The binder covered a helix of the target and the strand beside it, a surface offering both nonpolar side chains and exposed backbone. The target was an alphaproteobacterial protein of the sarcosine oxidase gamma subunit family, and the binder was a nanobody.

Target sequence: MAFNSTVETLPEMGRFSLRCKRENTVAMSKALGFELPSSISEIAQSGNRSVLKLGPDEWMLTCPMEERSAIERSFAAIYPDAVHSLTDISSREVSIRISGPEAEELLTTSCPRDLSELKSGRGVRTIFDSVQVILTREDRDQFRLDVWRSFVPHVMGLLTVAVAEFECGL

Starting nanobody: EVQLVESGGGLVQAGGSLRLSCAASGSISPYNIMRWYRQAPGKQRELVASISADGRTNYVDSVKGRFTISRDNAENTLYLQMNSLKPEDTAVYYCWDLTYLGTLRPYWGQGTQVTVSS

Predicted structure:
Amino acid sequence: MAFNSTVETLPEMGRFSLRCKRENTVAMSKALGFELPSSISEIAQSGNRSVLKLGPDEWMLTCPMEERSAIERSFAAIYPDAVHSLTDISSREVSIRISGPEAEELLTTSCPRDLSELKSGRGVRTIFDSVQVILTREDRDQFRLDVWRSFVPHVMGLLTVAVAEFECGL
Amino acid sequence: EVQLVESGGGLVQAGGSLRLSCAASGSISPYNIMRWYRQAPGKQRELVASISADGRTNYVDSVKGRFTISRDNAENTLYLQMNSLKPEDTAVYYCWDLTYLGTLRPYWGQGTQVTVSS
């Protein structure tokens, strides 16, 4: 019985929660250096920075760790003229990548969402068992879970059980 | 990297007992799953017993009541107590550990021979 997918923790990266009202999104885009996505679940990317729209007034930004200070300074420079909240959540969350032909099936063991409806390049806030996560479909057979650090052991335990079931077969 | 070394195999008469051990070296996750597999000549490798990090066990029907899987988490050692052995239990027994070291993957031991004579 061959399991041909991988489950791995990604290196640390810069992460921010950005909140602002719609009237300020142009200013946020200028501070970031590219346009914020306007549709919920949409991801925009430029260079090494990425942004996912999670809600009407909420985005998650990701970047290399060394770019965090530059992002903080750019957003601070437009406050209070363009009101917003930018919170560094880099140390709070861990990214787990799940890749390969069994990736979608592996996730469905604990995620109640119909993953066939989650298109490549989109991300959602959802539930993995009892834990709130951000799930991104990076490609047809590649997903990322962003998980609060304190819940990583629980999520990894569930993934370990699911992989063991594939390795067992029957 | 995890290395698994089995011991305790040998020749035993039907009705006898053996205790297999598997020493795991290296770093392991607190949520690993360990198993014993066996492979008789000319047959596919088959699951014998499974144990989770919190001690939950599962067995294939052919060994229930005769075999007991256990683990010592402090020593990273897996055991298989085999009682009431039958000739059909003759096989190479393999230790297996599904654990996370940056990537979640299984590790295999080299196996230990168990031969049950009538």
């Amino acid at each position: 019985m061959a399991f041909n997918s991988t489950v791995e923790t990604l290196p640390e990266m810069g992460r921010f929660s950005l909140r602002c009202k719609r009237e300020n999104t142009v200013a946020m885009s200028k501070a970031l250096g590219f346009e914020l996505p306007s549709s919920i679940s949409e991801i925009a990317q430029s260079g090494n920075r990425s942004v996912l729209k999670l809600g009407p007034d909420e985005w998650m930004l990701t970047c290399p760790m060394e770019e965090r200070s530059a992002i903080e300074r750019s957003f601070a420079a437009i406050y209070p003229d363009a009101v917003h909240s930018l919170t560094d959540i880099s140390s709070r969350e861990v990214s787990i990548r799940i890749s390969g032909p069994e990736a979608e099936e592996l996730l469905t063991t604990s995620c109640p969402r119909d993953l066939s409806e989650l298109k490549s390049g989109r991300g959602v806030r959802t539930i993995f068992d009892s834990v709130q996560v951000i799930l991104t479909r990076e490609d047809r057979d590649q997903f990322r879970l962003d998980v609060w650090r304190s819940f990583v052991p629980h999520v990894m335990g569930l993934l370990t059980v699911a992989v063991a079931e594939f390795e067992c077969g029957l | 990297e995890v290395q698994l070394v089995e011991s305790g195999g040998g020749l035993v008469q039907a009705g006898g007992s053996l205790r297999l051990s598997c020493a795991a070296s290296g770093s392991i996750s607190p949520y690993n799953i360990m198993r014993w597999y066996r492979q008789a000549p000319g047959k596919q490798r088959e699951l014998v017993a499974s144990i989770s990090a919190d001690g939950r066990t599962n067995y294939v029907d052919s060994v229930k009541g005769r075999f007991t899987i256990s683990r010592d988490n402090a020593e990273n050692t897996l055991y298989l107590q085999m009682n009431s052995l039958k000739p059909e239990d003759t096989a190479v027994y393999y230790c297996w550990d599904l654990t996370y070291l940056g990537t979640l993957r299984p590790y295999w031991g080299q196996g230990t021979q168990v031969t049950v004579s009538s």

The nanobody's CDR1 and CDR3 loops lay against target helix residues from M156 to C168, while CDR3 also paired with the target strand at V7 to T9. Numbering runs sequentially along each chain, without an antibody scheme. All structures and changes in binding were computed, not measured.

## Variant 1

The CDR3 swaps T103→Y and P106→I replaced residues that touched target E8 and grazed target E167, respectively. The modelled interface deteriorated. The tyrosine still met E8 and the isoleucine sat more firmly against E167, so the contacts did not explain the decline.

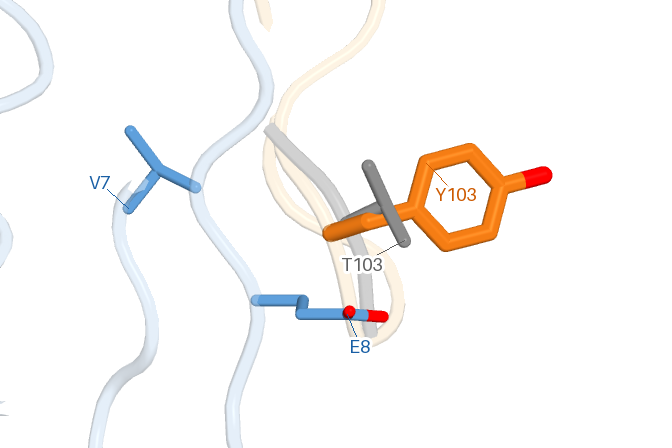
T103→Y is shown near target V7 and E8, with the old side chain gray, the new one orange and target residues blue. Each close-up shows one of several predicted models, with close polar atoms joined by dashes; some don't hold up in repeat predictions, and the text doesn't count them.

## Variant 2

Y31→F changed a CDR1 ring resting on target P153 and G157, and T103→V changed the neighbour of target E8. The modelled interface improved, making this the current lead. Those contacts persisted, and the phenylalanine also reached target M156. Each swap removed a hydroxyl, perhaps making burial easier, though neither was tested alone.

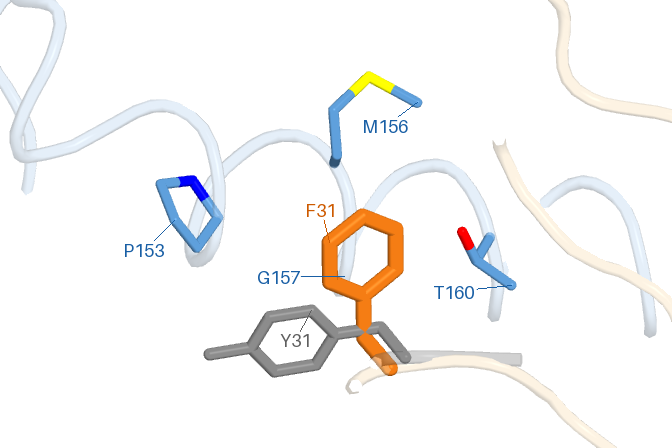
Y31→F is shown with target P153, M156, G157 and T160.

## Variant 3

I33→L altered a CDR1 contact with target T160, V161 and A164, while P106→G removed the proline skimming target E167. The modelled interface deteriorated sharply, leaving no reliable placement for the nanobody. Leucine branches differently from isoleucine and may have fitted the helix poorly, or glycine may have loosened CDR3.

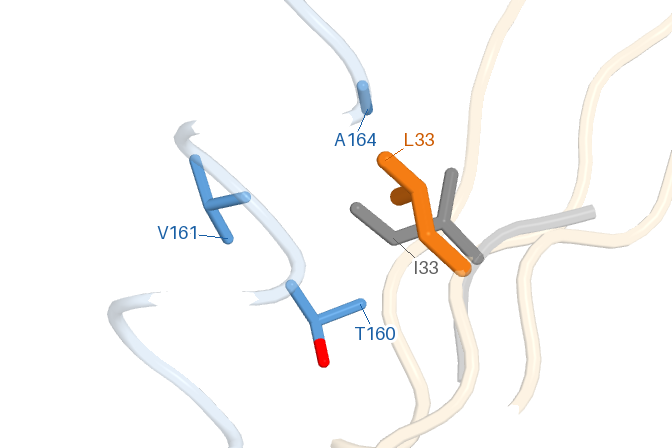
I33→L appears beside target T160, V161 and A164.

## Variant 4

F31→D replaced the ring on target P153, M156 and G157. L104→W enlarged a CDR3 residue that shared a backbone hydrogen bond with target V7 and nestled among V7, M156, T160 and V163. A large deterioration followed, and the modelled binding position became uncertain. Charge on a nonpolar patch and crowding between strand and helix were both plausible causes.

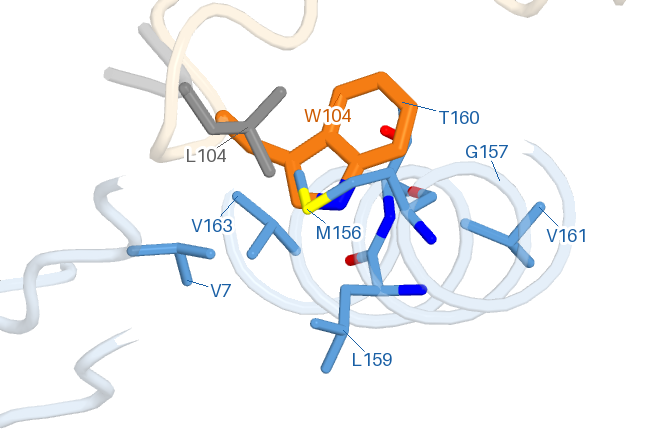
L104→W is overlaid on the earlier pose, among target V7, M156, T160 and V163.

## Variant 5

G102→A and L104→K changed the residues whose backbones bonded to target T9 and V7, respectively. The modelled interface deteriorated badly, and no convincing complex emerged. Lysine may have brought charge into a greasy groove, while alanine may have restricted the backbone shape needed for strand pairing.

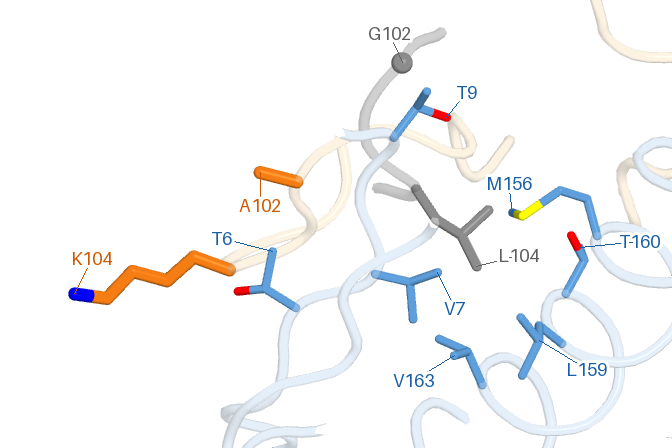
L104→K and G102→A are laid onto the earlier pose near target V7, T9 and V163.

## Variant 6

I33→N altered the contact with target T160, V161 and A164, and L104→I reshaped the side chain between target V7 and the helix. The deterioration was severe, with no dependable docking predicted. Asparagine's polar amide probably suited the helix poorly, so the conservative isoleucine swap could not be judged separately.

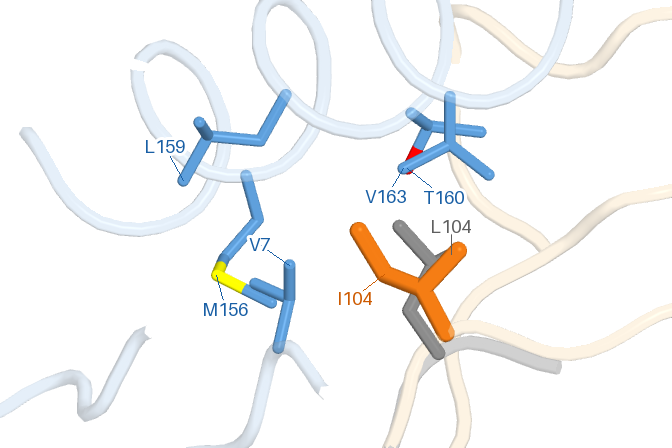
L104→I is shown among target V7, M156, T160 and V163.

## Variant 7

R35→M replaced a CDR1 arginine that touched target A164 and hydrogen-bonded to its backbone. W96→F shrank a CDR3 ring lying against target A164 and E167. The modelled interface deteriorated greatly, and its geometry was unresolved. Methionine's side chain cannot donate that bond and phenylalanine covers less surface, either of which could have mattered.

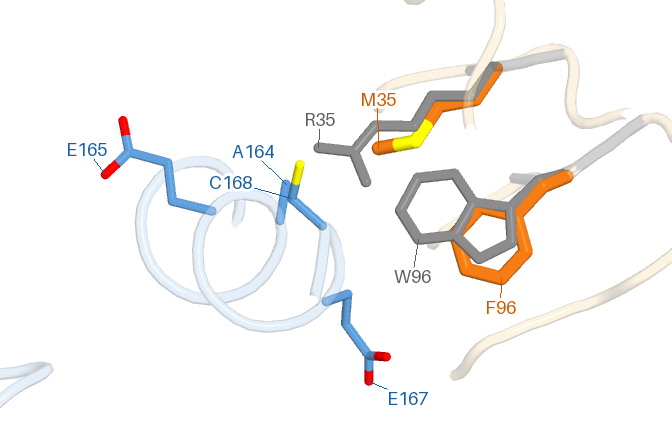
R35→M and W96→F are superimposed on the earlier pose by target A164, E167 and C168.

## Variant 8

Y100→F changed a CDR3 tyrosine that hydrogen-bonded to target T9 and touched M156, while L104→K replaced the leucine beside target V7. The modelled interface deteriorated steeply, with no trustworthy arrangement. The missing hydroxyl may have contributed, but the lysine shared with variant 5 was also suspect.

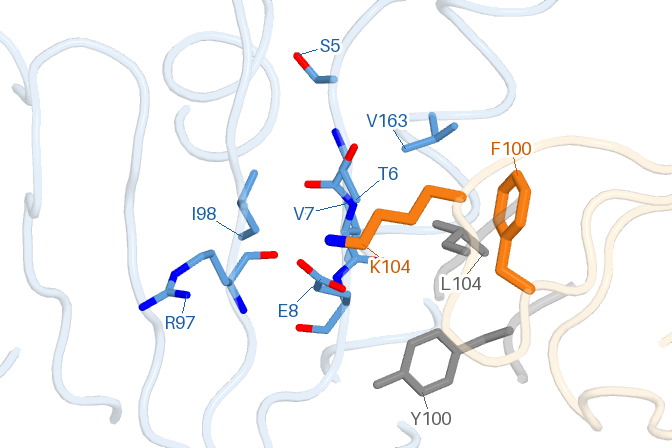
L104→K and Y100→F are mapped onto the earlier pose, with target V7, E8 and V163.

## Variant 9

R35→M came with W96→Y, replacing the arginine bonded to target A164 and the tryptophan on target A164 and E167. Again the modelled interface deteriorated heavily, and placement was uncertain. Tyrosine offered no rescue over phenylalanine, consistent with a need for the arginine, the larger ring or both.

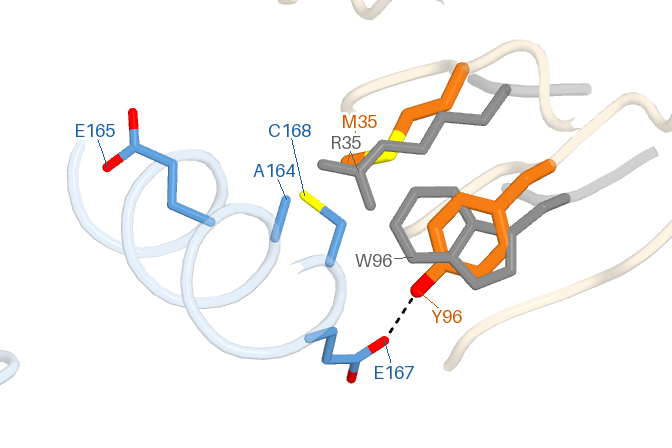
R35→M and W96→Y appear near target A164, E167 and C168.

## Variant 10

R35→K changed the hydrogen-bond donor to target A164, and V103→I enlarged the residue on target E8. The modelled interface deteriorated. Lysine kept the bond but lost the packing against A164, while isoleucine still touched E8. Arginine's broad, flat tip may have covered the helix better, or the added bulk at binder position 103 may have been unfavorable.

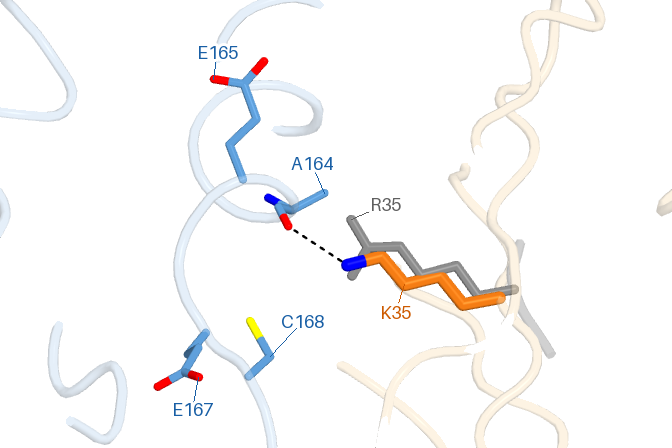
R35→K is shown beside target A164, E165, E167 and C168.

## Variant 11

P30→S in CDR1 and L101→D in CDR3 replaced residues with no persistent hold on the target. The modelled interface improved, and both swaps entered the current lead. Neither new residue made a lasting contact, and binder Y100 lost its bond to the target T9 backbone. The contacts left the gain unexplained, although polar side chains may have suited these loop positions.

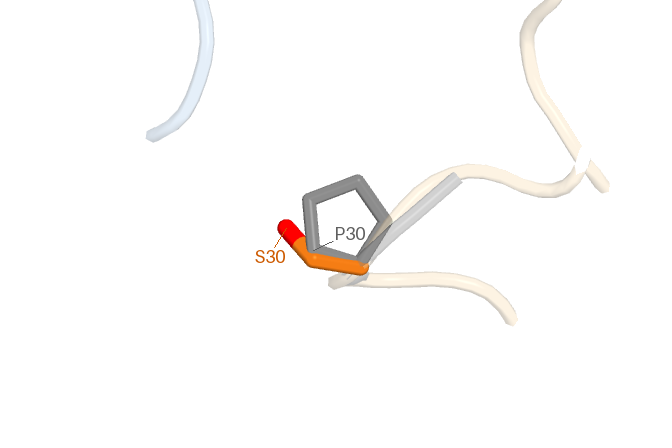
P30→S is shown with no target residue close enough to draw.

## Variant 12

I33→S shortened the side chain on target T160, V161 and A164, while V103→Y replaced the valine against target E8. The modelled interface deteriorated drastically, with no clear binding position. Serine probably left the helix's nonpolar surface poorly covered, though the bulky tyrosine could have contributed.

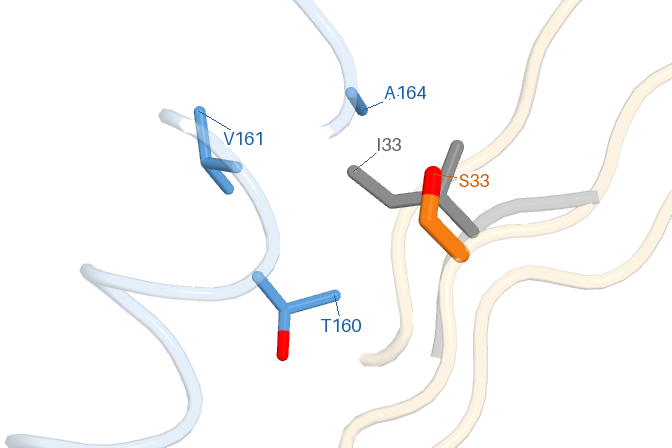
I33→S appears with target T160, V161 and A164.

## Variant 13

F31→R removed the ring over target P153, M156 and G157, and L98→M changed a CDR3 contact with target T160, V163 and A164. The result was a major deterioration, without a credible modelled complex. Both replacements were more flexible and one was charged, which may have undermined close packing along the helix.

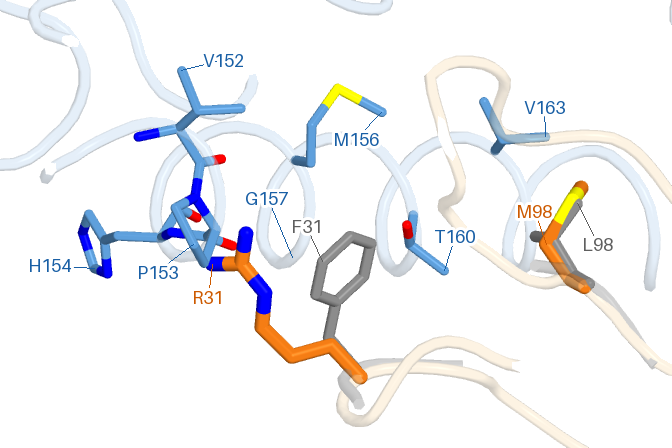
L98→M and F31→R are overlaid on the earlier pose near target P153, G157, T160 and V163.

## Variant 14

A53→S changed a CDR2 residue lacking any consistent target contact, and P106→A replaced the proline brushing target E167. The modelled interface improved, and this became the current lead. Neither new residue engaged the target steadily. Binder F31, however, shifted from target P153 and M156 toward V161, binder I33 left target A164, and binder Y100 regained its bond to the target T9 backbone. The benefit may therefore have come indirectly, through resettled loops.

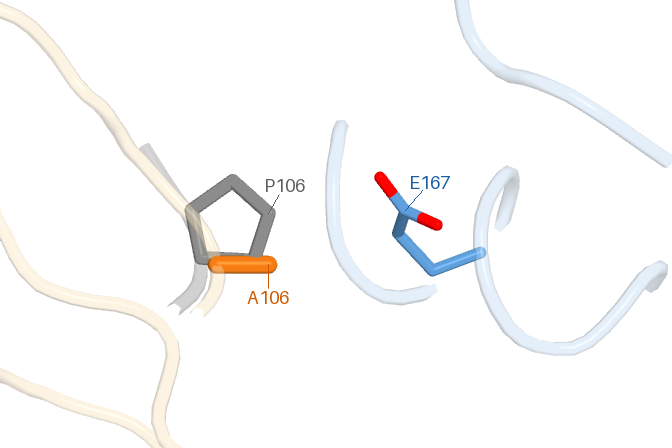
P106→A is shown near target E167.

## Variant 15

F31→E replaced the ring now on target G157, T160 and V161, and L104→E replaced the leucine among target V7, T160 and V163. The modelled interface deteriorated sharply, and the nanobody could not be placed reliably. Burying carboxylates at these largely nonpolar sites probably cost too much lost hydration.

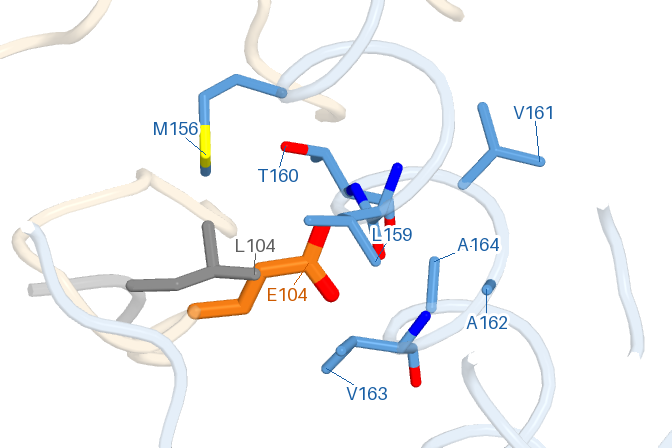
L104→E is laid onto the earlier pose beside target M156, T160 and V163.

## Variant 16

I33→T altered the contact with target T160 and V161, while R35→W replaced the arginine that bonded to target A164 and touched C168. A severe deterioration left the modelled interface undefined. Threonine kept isoleucine's branching with less nonpolar surface, and rigid tryptophan may have been unable to reproduce arginine's bond.

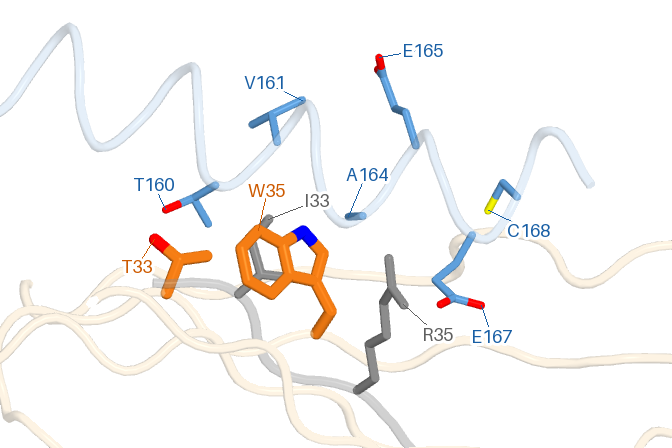
R35→W and I33→T appear along target T160, V161, A164 and C168.

## Variant 17

W96→K removed the ring against target E167, and Y100→S removed the one bridging target T9 and M156. The modelled interface deteriorated greatly, with no settled orientation. Serine was probably too short to span that gap, and any attraction between the lysine and E167 apparently failed to compensate.

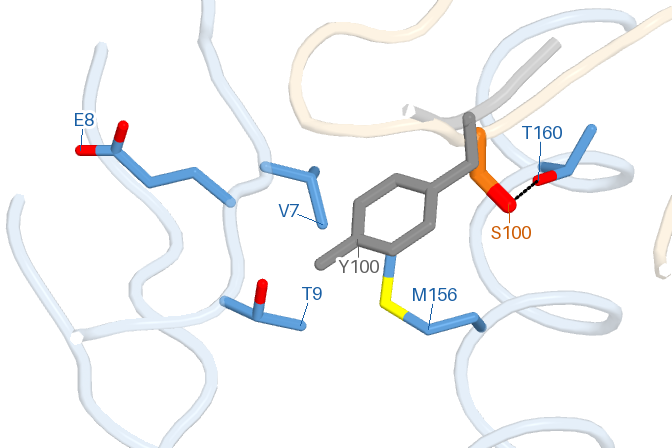
Y100→S is shown with target V7, E8, T9, M156 and T160.

## The resulting design

The best design was variant 14, carrying P30→S, Y31→F, A53→S, L101→D, T103→V and P106→A. Its modelled interface was greatly improved over the start and was predicted with confidence.

Final nanobody: EVQLVESGGGLVQAGGSLRLSCAASGSISSFNIMRWYRQAPGKQRELVASISSDGRTNYVDSVKGRFTISRDNAENTLYLQMNSLKPEDTAVYYCWDLTYDGVLRAYWGQGTQVTVSS

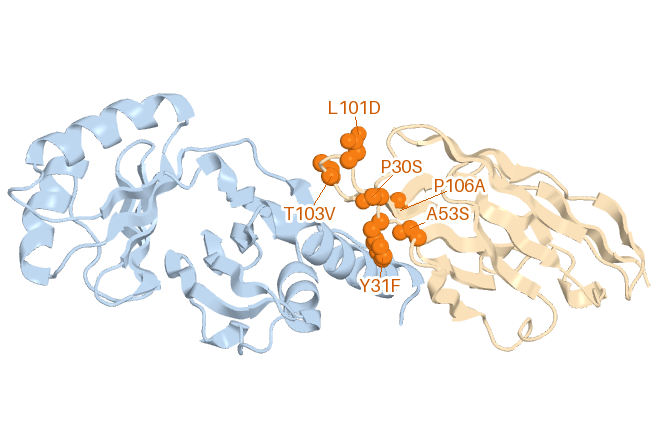
The final complex shows the target in pale blue, the binder in pale orange and the changed side chains as orange spheres.

Along the target helix, the predictions favored nonpolar binder residues F31, I33 and L98, with R35 bonding to the target A164 backbone and W96 against target E167. At the strand, they favored binder Y100 and G102 bonding to target T9, a compact V103 beside target E8, and L104 pairing with target V7 while reaching the helix. Away from these contacts, they accommodated polar residues at binder positions 30, 53 and 101, and alanine at 106.

Because swaps always came in pairs, each preference remained an inference. The predictions argued against charge at binder positions 31 or 104, polar residues at 33, reshaped side chains at 33, 98 or 104, replacing R35, and giving up the large rings at 96 and 100.